# Mutating a nanobody against a sigma factor

Our target is a sigma-70 family RNA polymerase sigma factor from Bacteroidota.

Target sequence: MNRNEYNLSVDKFSDDVFRFIYKTCHNKELAEDIIQDAYMVLWEHVGEITFEKAKAFLFTTSYHKMIDIFRREKRNKDIENINPEYYLSGTQSPDLQDILEFALNKLSPVQKTVILLRDYENYSYQEIADITHLSESQVKVYIFRARNSMKEFIRKPDLIV

Starting nanobody, numbered sequentially along the chain: AVQLQASGGGFVQPGGSLRLSCAASGFTISNYIMGWFRQAPGKEREFVSYIIVALGITYYEDSVKGRFTISRDNSKNTVYLQMNSLRAEDTATYYCAAVRLFDYSSGEDGFAYWGQGTQVTVSS

Predicted complex (target, then binder):
């Protein structure tokens, strides 16, 4: 794609990609870094990638950068980015979106990714398979398990603090 | 433009039934939490029910549990509220509402989009 199409991809897709990364990692600065890196990679391949494929490329690139970071952080056993008060904040009853966000954070990174791509971004199973480098069958299984885990967590009110 | 069109209200005797519909346009309900609220004259708007469409999870206010059923038809981009065993206290204007799943946007009562409502009157 040309420079005008690249600039259009920034205008059209950056909010969607940022929201996906942020909802997955819960770290604004990290999400900004990942999306900036993804756009740098897109520019490096700008002659090879069509505008029609730019969104999928950005999601794929961002997903892999994020998963690599999660694998490093898991080895370090660092949970300082998780604040219990973030999930329990306010003297009012937690709204439904807070409960959903808490449940989402209980999923594995792969489960969280596929449920967000499917149920937030509305990607097809095949598109998710291409993004995650999973088979379509694996994607269906991950989505089924992720949805069941969400259902079970949400239907246990004693886990909602 | 996002629109929520609620319909199916009317007059009914106590013990009767009604089915409300909320047709959505400008977005696909599969990515949304769809809800029903109601407001009686002189009272605050109160929650009735919601459905998390992608998960198939439903929730009901205690006063309607067992009598009302929320459902959806994704092919028609529509949610329904089946109201059975209606009582005089169910008399209200019923509003359909929507918010994108996993969004933090803070509209009224946690919902970003609102329909104009449909009147339900239960009287002997």
């Amino acid at each position: 794609m040309n420079r005008n199409e690249y600039n259009l991809s920034v205008d059209k897709f950056s909010d969607d990609v940022f929201r996906f990364i942020y909802k997955t990692c819960h770290n604004k600065e990290l999400a900004e870094d990942i999306i900036q890196d993804a756009y740098m990679v897109l520019w490096e391949h700008v002659g090879e990638i069509t505008f029609e494929k730019a969104k999928a490329f950005l999601f794929t690139t961002s997903y892999h950068k994020m998963i690599d970071i999660f694998r490093r952080e898991k080895r370090n056993k660092d949970i300082e980015n998780i604040n219990p008060e973030y999930y329990l904040s306010g003297t009012q009853s937690p709204d439904l979106q807070d409960i959903l966000e808490f449940a989402l954070n209980k999923l594995s990174p792969v489960q969280k990714t596929v449920i967000l791509l499917r149920d937030y971004e509305n990607y097809s199973y095949q598109e998710i398979a291409d993004i995650t480098h999973l088979s379509e069958s694996q994607v269906k299984v991950y989505i089924f398990r992720a949805r069941n885990s969400m259902k079970e967590f949400i239907r246990k009110p004693d886990l909602i603090v | 433009a996002v629109q929520l069109q609620a319909s199916g209200g009317g007059f009914v005797q106590p013990g009767g039934s009604l089915r409300l519909s909320c047709a959505a346009s400008g977005f696909t309900i599969s990515n949304y939490i769809m809800g029903w609220f109601r407001q009686a004259p002189g009272k605050e708007r109160e929650f009735v029910s919601y459905i998390i469409v992608a998960l198939g999870i439903t929730y009901y206010e205690d006063s309607v549990k067992g009598r009302f059923t929320i459902s959806r038809d994704n092919s028609k981009n529509t949610v329904y509220l089946q109201m059975n065993s209606l009582r005089a206290e169910d008399t209200a204007t019923y509003y359909c509402a929507a918010v994108r799943l996993f969004d933090y946007s803070s509209g009224e009562d946690g919902f970003a989009y609102w329909g104009q409502g449909t009147q339900v009157t239960v009287s002997s």

Every structure and binding outcome here is a computed prediction, not a measurement.

## p.Asp103Leu

We begin in the binder's CDR3, replacing Asp103 with leucine. The aspartate forms a salt bridge with target Arg19, and its backbone hydrogen-bonds to Gln97.

Predicted affinity is about the same. Leu103 gives up both interactions and rests against target Tyr120, while binder Tyr104 picks up target Leu96. Nonpolar contact may offset the lost polar bonds. We keep the starting design.

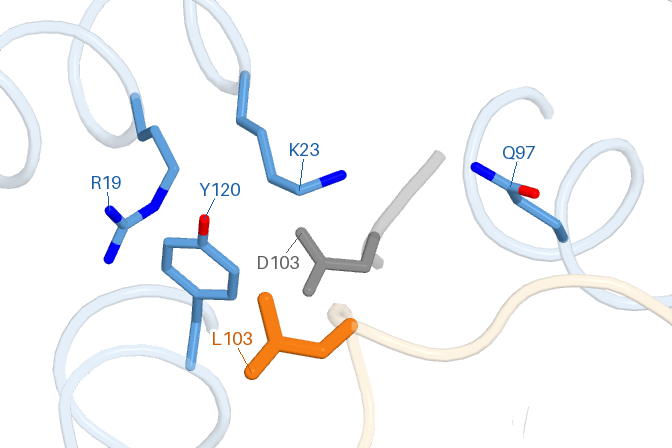
Here p.Asp103Leu is shown with the old side chain gray, the new one orange, and target Arg19, Lys23, Gln97 and Tyr120 blue. These views use one predicted model apiece and draw its polar contacts as dashes; the discussion ignores those that don't recur across predictions.

## p.Ile33Phe

In CDR1, binder Ile33 lies against target Leu96. Suppose we make it phenylalanine.

This candidate comes out behind in the prediction. It has no reliable bound position, so we can only infer that the ring is too bulky here.

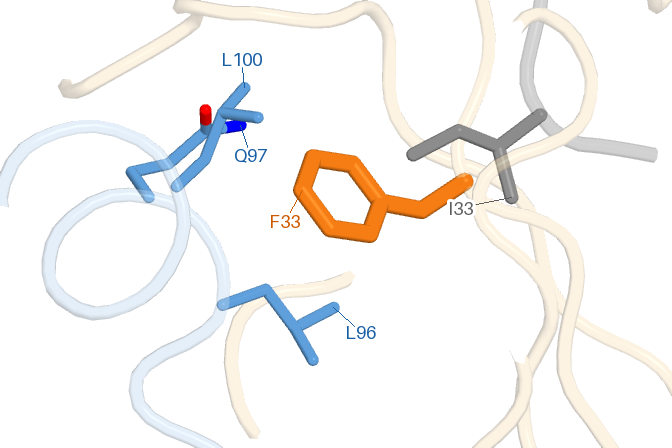
The site of p.Ile33Phe is shown with target Leu96, Gln97 and Leu100.

## p.Phe111Tyr

Now we add a hydroxyl to Phe111, a CDR3 residue with no lasting target contact.

The result is a predicted gain, and this becomes the best design so far. Tyr111 does not settle on the target either, but binder Arg100 gains a salt bridge with target Glu121. The effect may be indirect, through the shape of the loop.

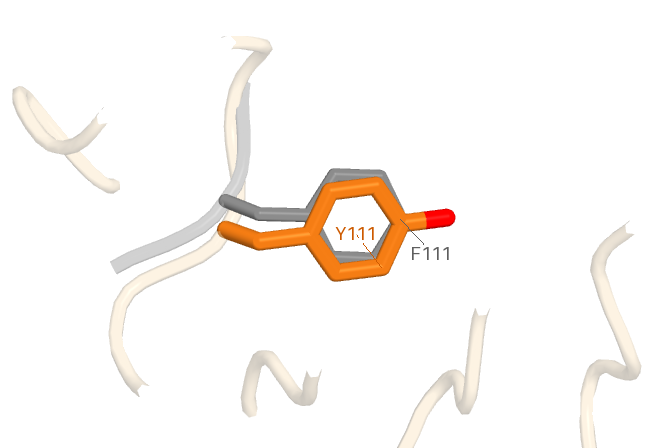
Around p.Phe111Tyr, no target residue is near enough to draw.

## p.Ala54Ser

Ala54, in CDR2, touches target Asp119, and this candidate turns it into serine.

The prediction hardly moves, so alanine stays. Ser54 keeps the contact and adds a hydrogen bond to Asp119, which perhaps only repays the cost of taking both groups away from water.

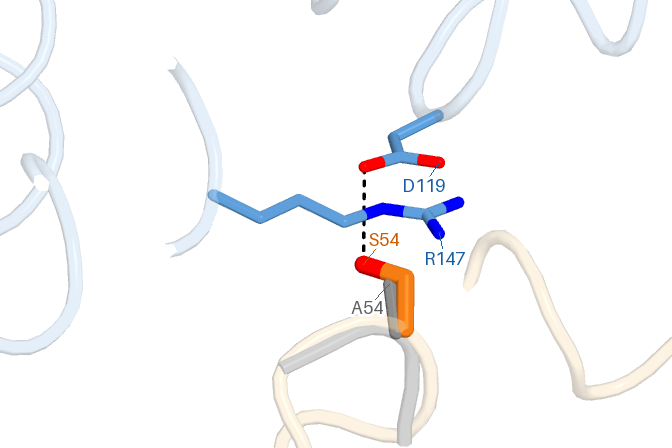
We see p.Ala54Ser with target Asp119 and Arg147.

## p.Asn31His

In the best design so far, CDR1's Asn31 also leans on target Asp119. We exchange it for histidine.

The two designs come out about level, and we retain asparagine. His31 contacts and hydrogen-bonds to target Asp119, Asn122 and Arg118, the last bond being to the backbone. But binder Arg100 loses its salt bridge with target Glu121, which may cancel the benefit.

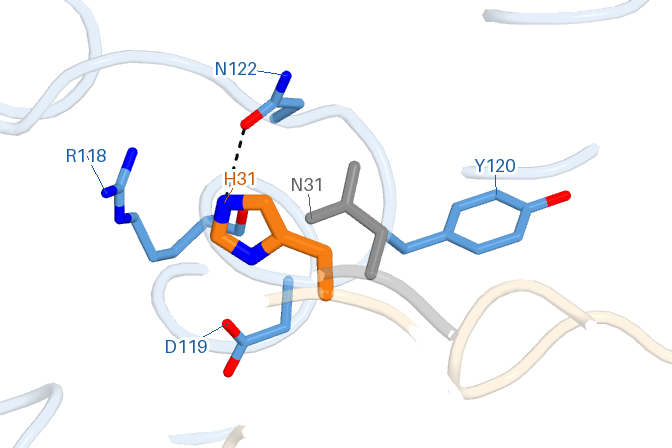
This view shows p.Asn31His with target Arg118, Asp119, Tyr120 and Asn122.

## p.Ser30Gly

Next door, binder Ser30 just grazes target Asn122. Glycine removes its side chain altogether.

Predicted affinity is essentially unchanged, and serine remains. Gly30 makes no persistent contact, while binder Asn31 gains a hydrogen bond to the backbone of target Asp119. The serine side chain probably contributes little.

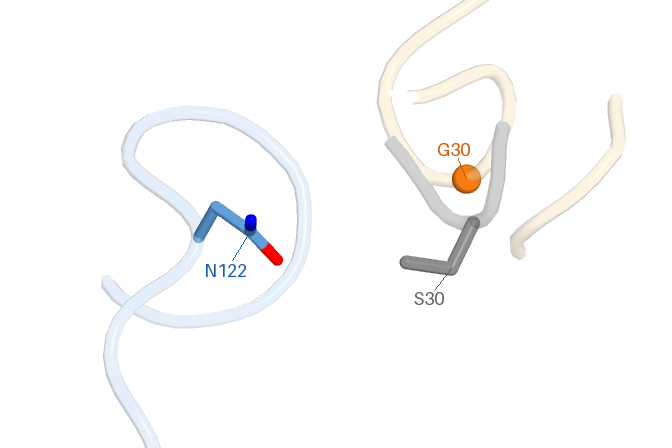
Target Asn122 is drawn beside p.Ser30Gly.

## p.Phe102Trp

Back in CDR3, Phe102 nestles among target Lys23, Leu100, Leu104, Leu116, Tyr120 and Met150, and its backbone hydrogen-bonds to Lys23 and Gln97. We enlarge it to tryptophan.

Predicted affinity is lower, and the binder's placement becomes uncertain. This largely hydrophobic pocket seems to suit a phenyl ring better than the larger indole.

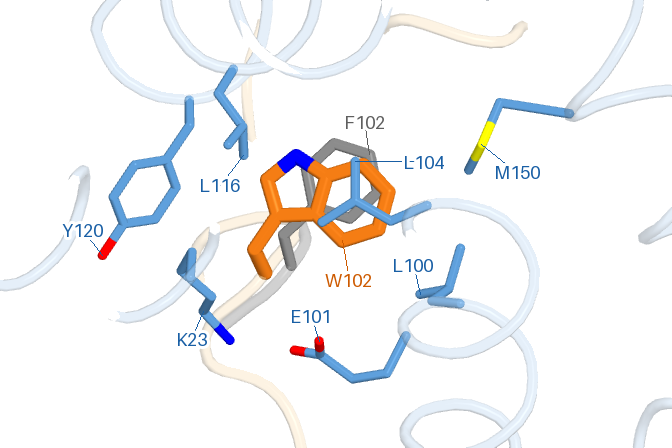
The view of p.Phe102Trp includes target Lys23, Leu100, Leu104, Leu116, Tyr120 and Met150.

## p.Ile52Leu/p.Ile57Thr

Here two CDR2 residues change together. Ile52, against target Leu100, becomes leucine, and Ile57, against target Lys151 and Ile154, becomes threonine.

The pair gives a predicted loss, with no dependable structure to inspect. Altered branching at 52 or reduced hydrophobic surface at 57 could be responsible, and we cannot separate them.

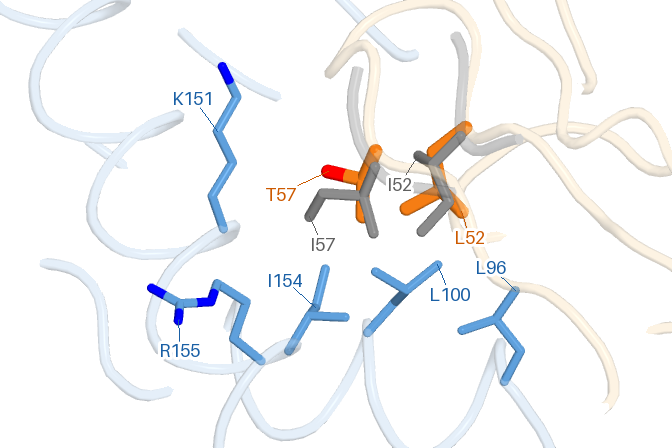
Target Leu96, Leu100, Lys151, Ile154 and Arg155 accompany p.Ile52Leu/p.Ile57Thr.

## p.Ile33Phe with Tyr111 present

We again put phenylalanine in place of binder Ile33, which touches target Leu96, now in the design carrying Tyr111.

It comes out far behind in the prediction. Once more the complex cannot be modelled with confidence, and crowding remains a plausible cause.

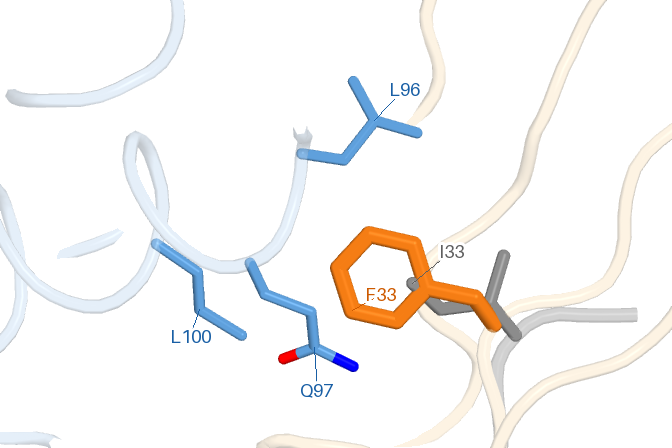
Here p.Ile33Phe appears with target Leu96, Gln97 and Leu100.

## p.Asp109Arg

Asp109, in CDR3, has no consistent partner on the target. Arginine reverses its charge.

Predicted affinity is higher, so Arg109 joins Tyr111 in the best design so far. The arginine finds no regular partner either, and the contacts do not explain the result. Longer-range electrostatics is one possibility.

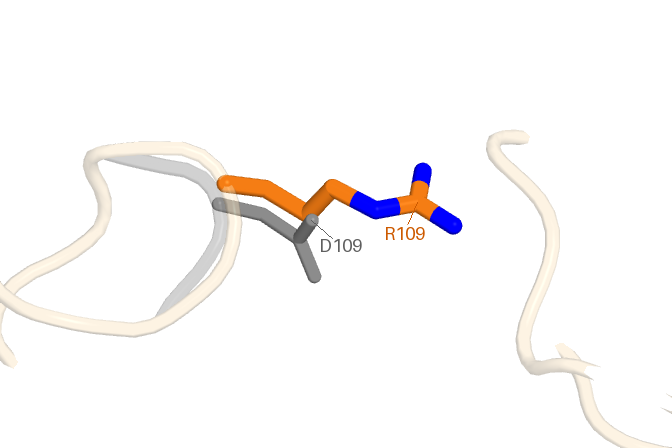
The mutation p.Asp109Arg appears without target residues, none being close enough.

## p.Phe102Val/p.Tyr104Thr

This candidate shrinks two CDR3 aromatics. Phe102, in its hydrophobic pocket, becomes valine. Tyr104, which now lies against target Gln97 and Asp98 and hydrogen-bonds to Asp98, becomes threonine.

We get a large predicted loss, and no trustworthy binding arrangement emerges. Valine probably leaves the pocket underfilled, although the threonine may also contribute.

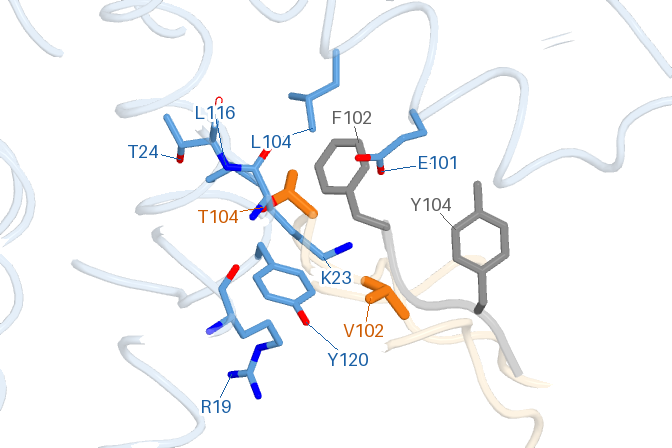
The p.Phe102Val/p.Tyr104Thr variant is overlaid on the earlier design's pose, with target residues including Lys23, Glu101, Leu104, Leu116 and Tyr120.

## p.Tyr104Trp

What if binder Tyr104 alone changes, to tryptophan? We start from the same contacts with target Gln97 and Asp98.

The candidate falls behind in the prediction. Trp104 touches target Gln97 and Glu101 but lacks the bond to Asp98, and binder Asp103 loses a hydrogen bond to target Tyr120. The larger ring may disturb its neighbours in the loop.

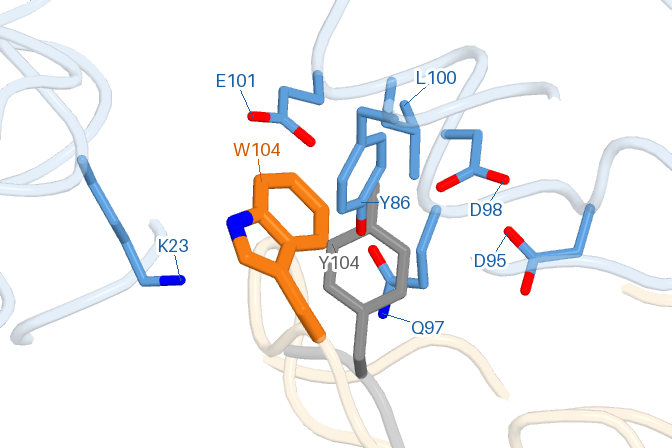
Target residues around p.Tyr104Trp include Asp95, Gln97, Asp98 and Glu101.

## p.Asn31Thr

We return to binder Asn31, which at this stage touches target Asn122, and try threonine.

This candidate comes out ahead in the prediction, and we carry Thr31 forward. It fits against target Asp119 and Tyr120 as well as Asn122. Since histidine added hydrogen bonds here without a predicted gain, a compact fit may matter more than extra bonding.

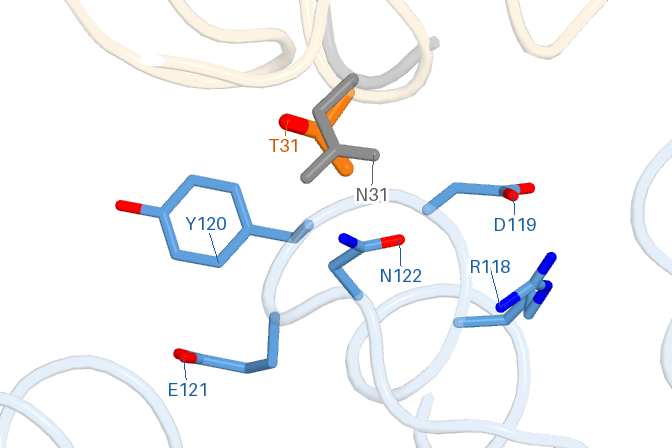
We see p.Asn31Thr beside target Arg118 through Asn122.

## p.Phe102Trp with Thr31 and Arg109 present

With Thr31 and Arg109 now in place, we revisit tryptophan at binder position 102. Phenylalanine still occupies the same pocket, its backbone bonded to target Lys23 and Gln97.

Predicted affinity is much lower. Trp102 reaches the same pocket residues and keeps the bond to Lys23, but the binder shifts. Its backbone bonds to target Gln97 from positions 100, 102 and 103 disappear, and its Ile52 leaves target Leu100. Accommodating the indole appears to pull the loop out of register.

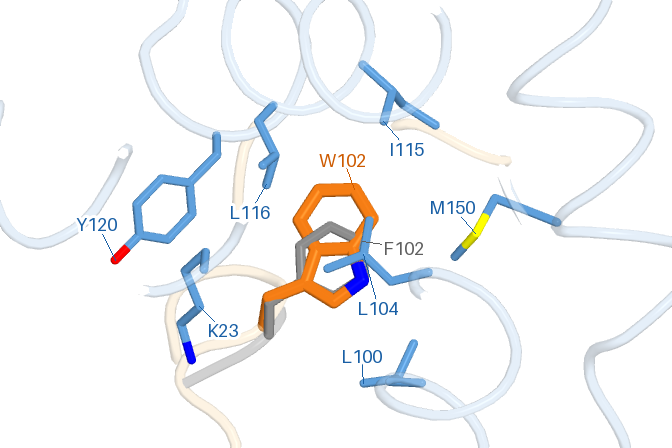
This view of p.Phe102Trp shows target Lys23, Leu100, Leu104, Ile115, Leu116, Tyr120 and Met150.

## p.Tyr50Leu/p.Tyr104Ser

Now we replace two binder tyrosines. Tyr50, in CDR2 against target Leu96, becomes leucine. Tyr104, which touches target Gln97 and Asp98 and hydrogen-bonds to both backbones and the Asp98 side chain, becomes serine.

Together they bring a predicted gain, and we keep both. Leu50 holds on to Leu96 and reaches target Val161, while Ser104 has no stable contact. Binder Phe47, in the framework, also meets Val161, and binder Tyr59 meets target Leu159. This broader hydrophobic patch may outweigh the lost hydrogen bonds, but we cannot credit either mutation alone.

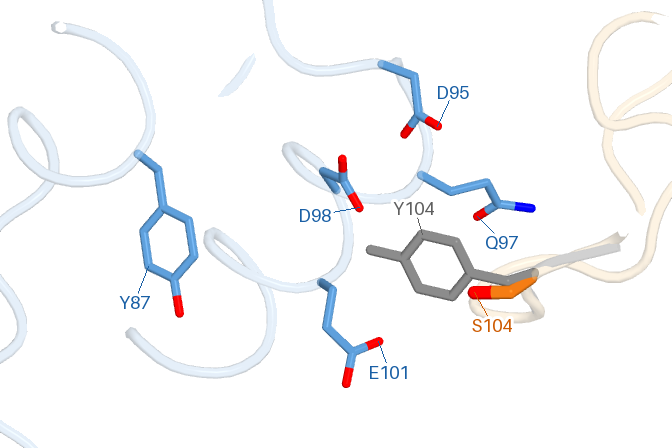
The p.Tyr104Ser mutation is shown with target Tyr87, Asp95, Gln97, Asp98 and Glu101.

## p.Asn31Thr/p.Tyr50Leu/p.Tyr104Ser/p.Asp109Arg/p.Phe111Tyr

That candidate is our best overall. Its predicted affinity is far higher than the starting nanobody's, and its interface is modelled with confidence.

Final sequence: AVQLQASGGGFVQPGGSLRLSCAASGFTISTYIMGWFRQAPGKEREFVSLIIVALGITYYEDSVKGRFTISRDNSKNTVYLQMNSLRAEDTATYYCAAVRLFDSSSGERGYAYWGQGTQVTVSS

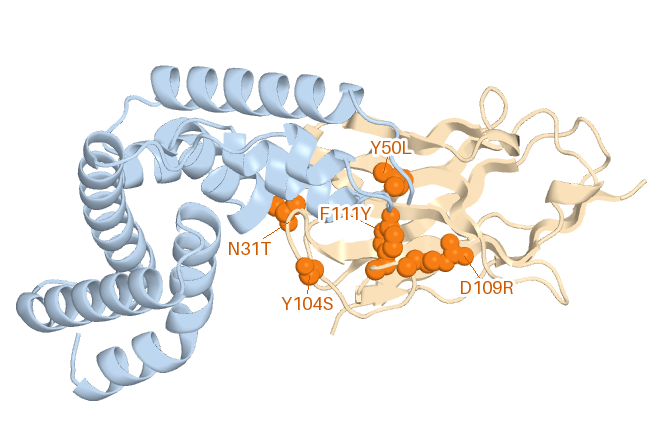
The whole final complex shows the target in pale blue, the binder in pale orange and the mutated side chains as orange spheres.

So what does this target want from a binder? The predictions favor phenylalanine at binder position 102, in the hydrophobic pocket, with the surrounding backbone bonded to target Gln97. On either side, binder Arg100 and Asp103 end up in salt bridges with target Glu121 and Lys23, respectively, although leucine is tolerated at 103 in the starting design.

They also favor aliphatic side chains at binder positions 33, 50 and 52, around target Leu96 and Leu100, and at 55 and 57, along the helix carrying target Lys151. Binder Phe47 and Tyr59 extend that surface to target Val161 and Leu159. A compact threonine suits position 31, serine serves at 104 when paired with Leu50, and Arg109 and Tyr111 help without steady target contact.

The predictions argue against larger rings at 33, 102 and 104, and against the pairs Val102 with Thr104 and Leu52 with Thr57. They give little reward for extra hydrogen bonds around target Asp119.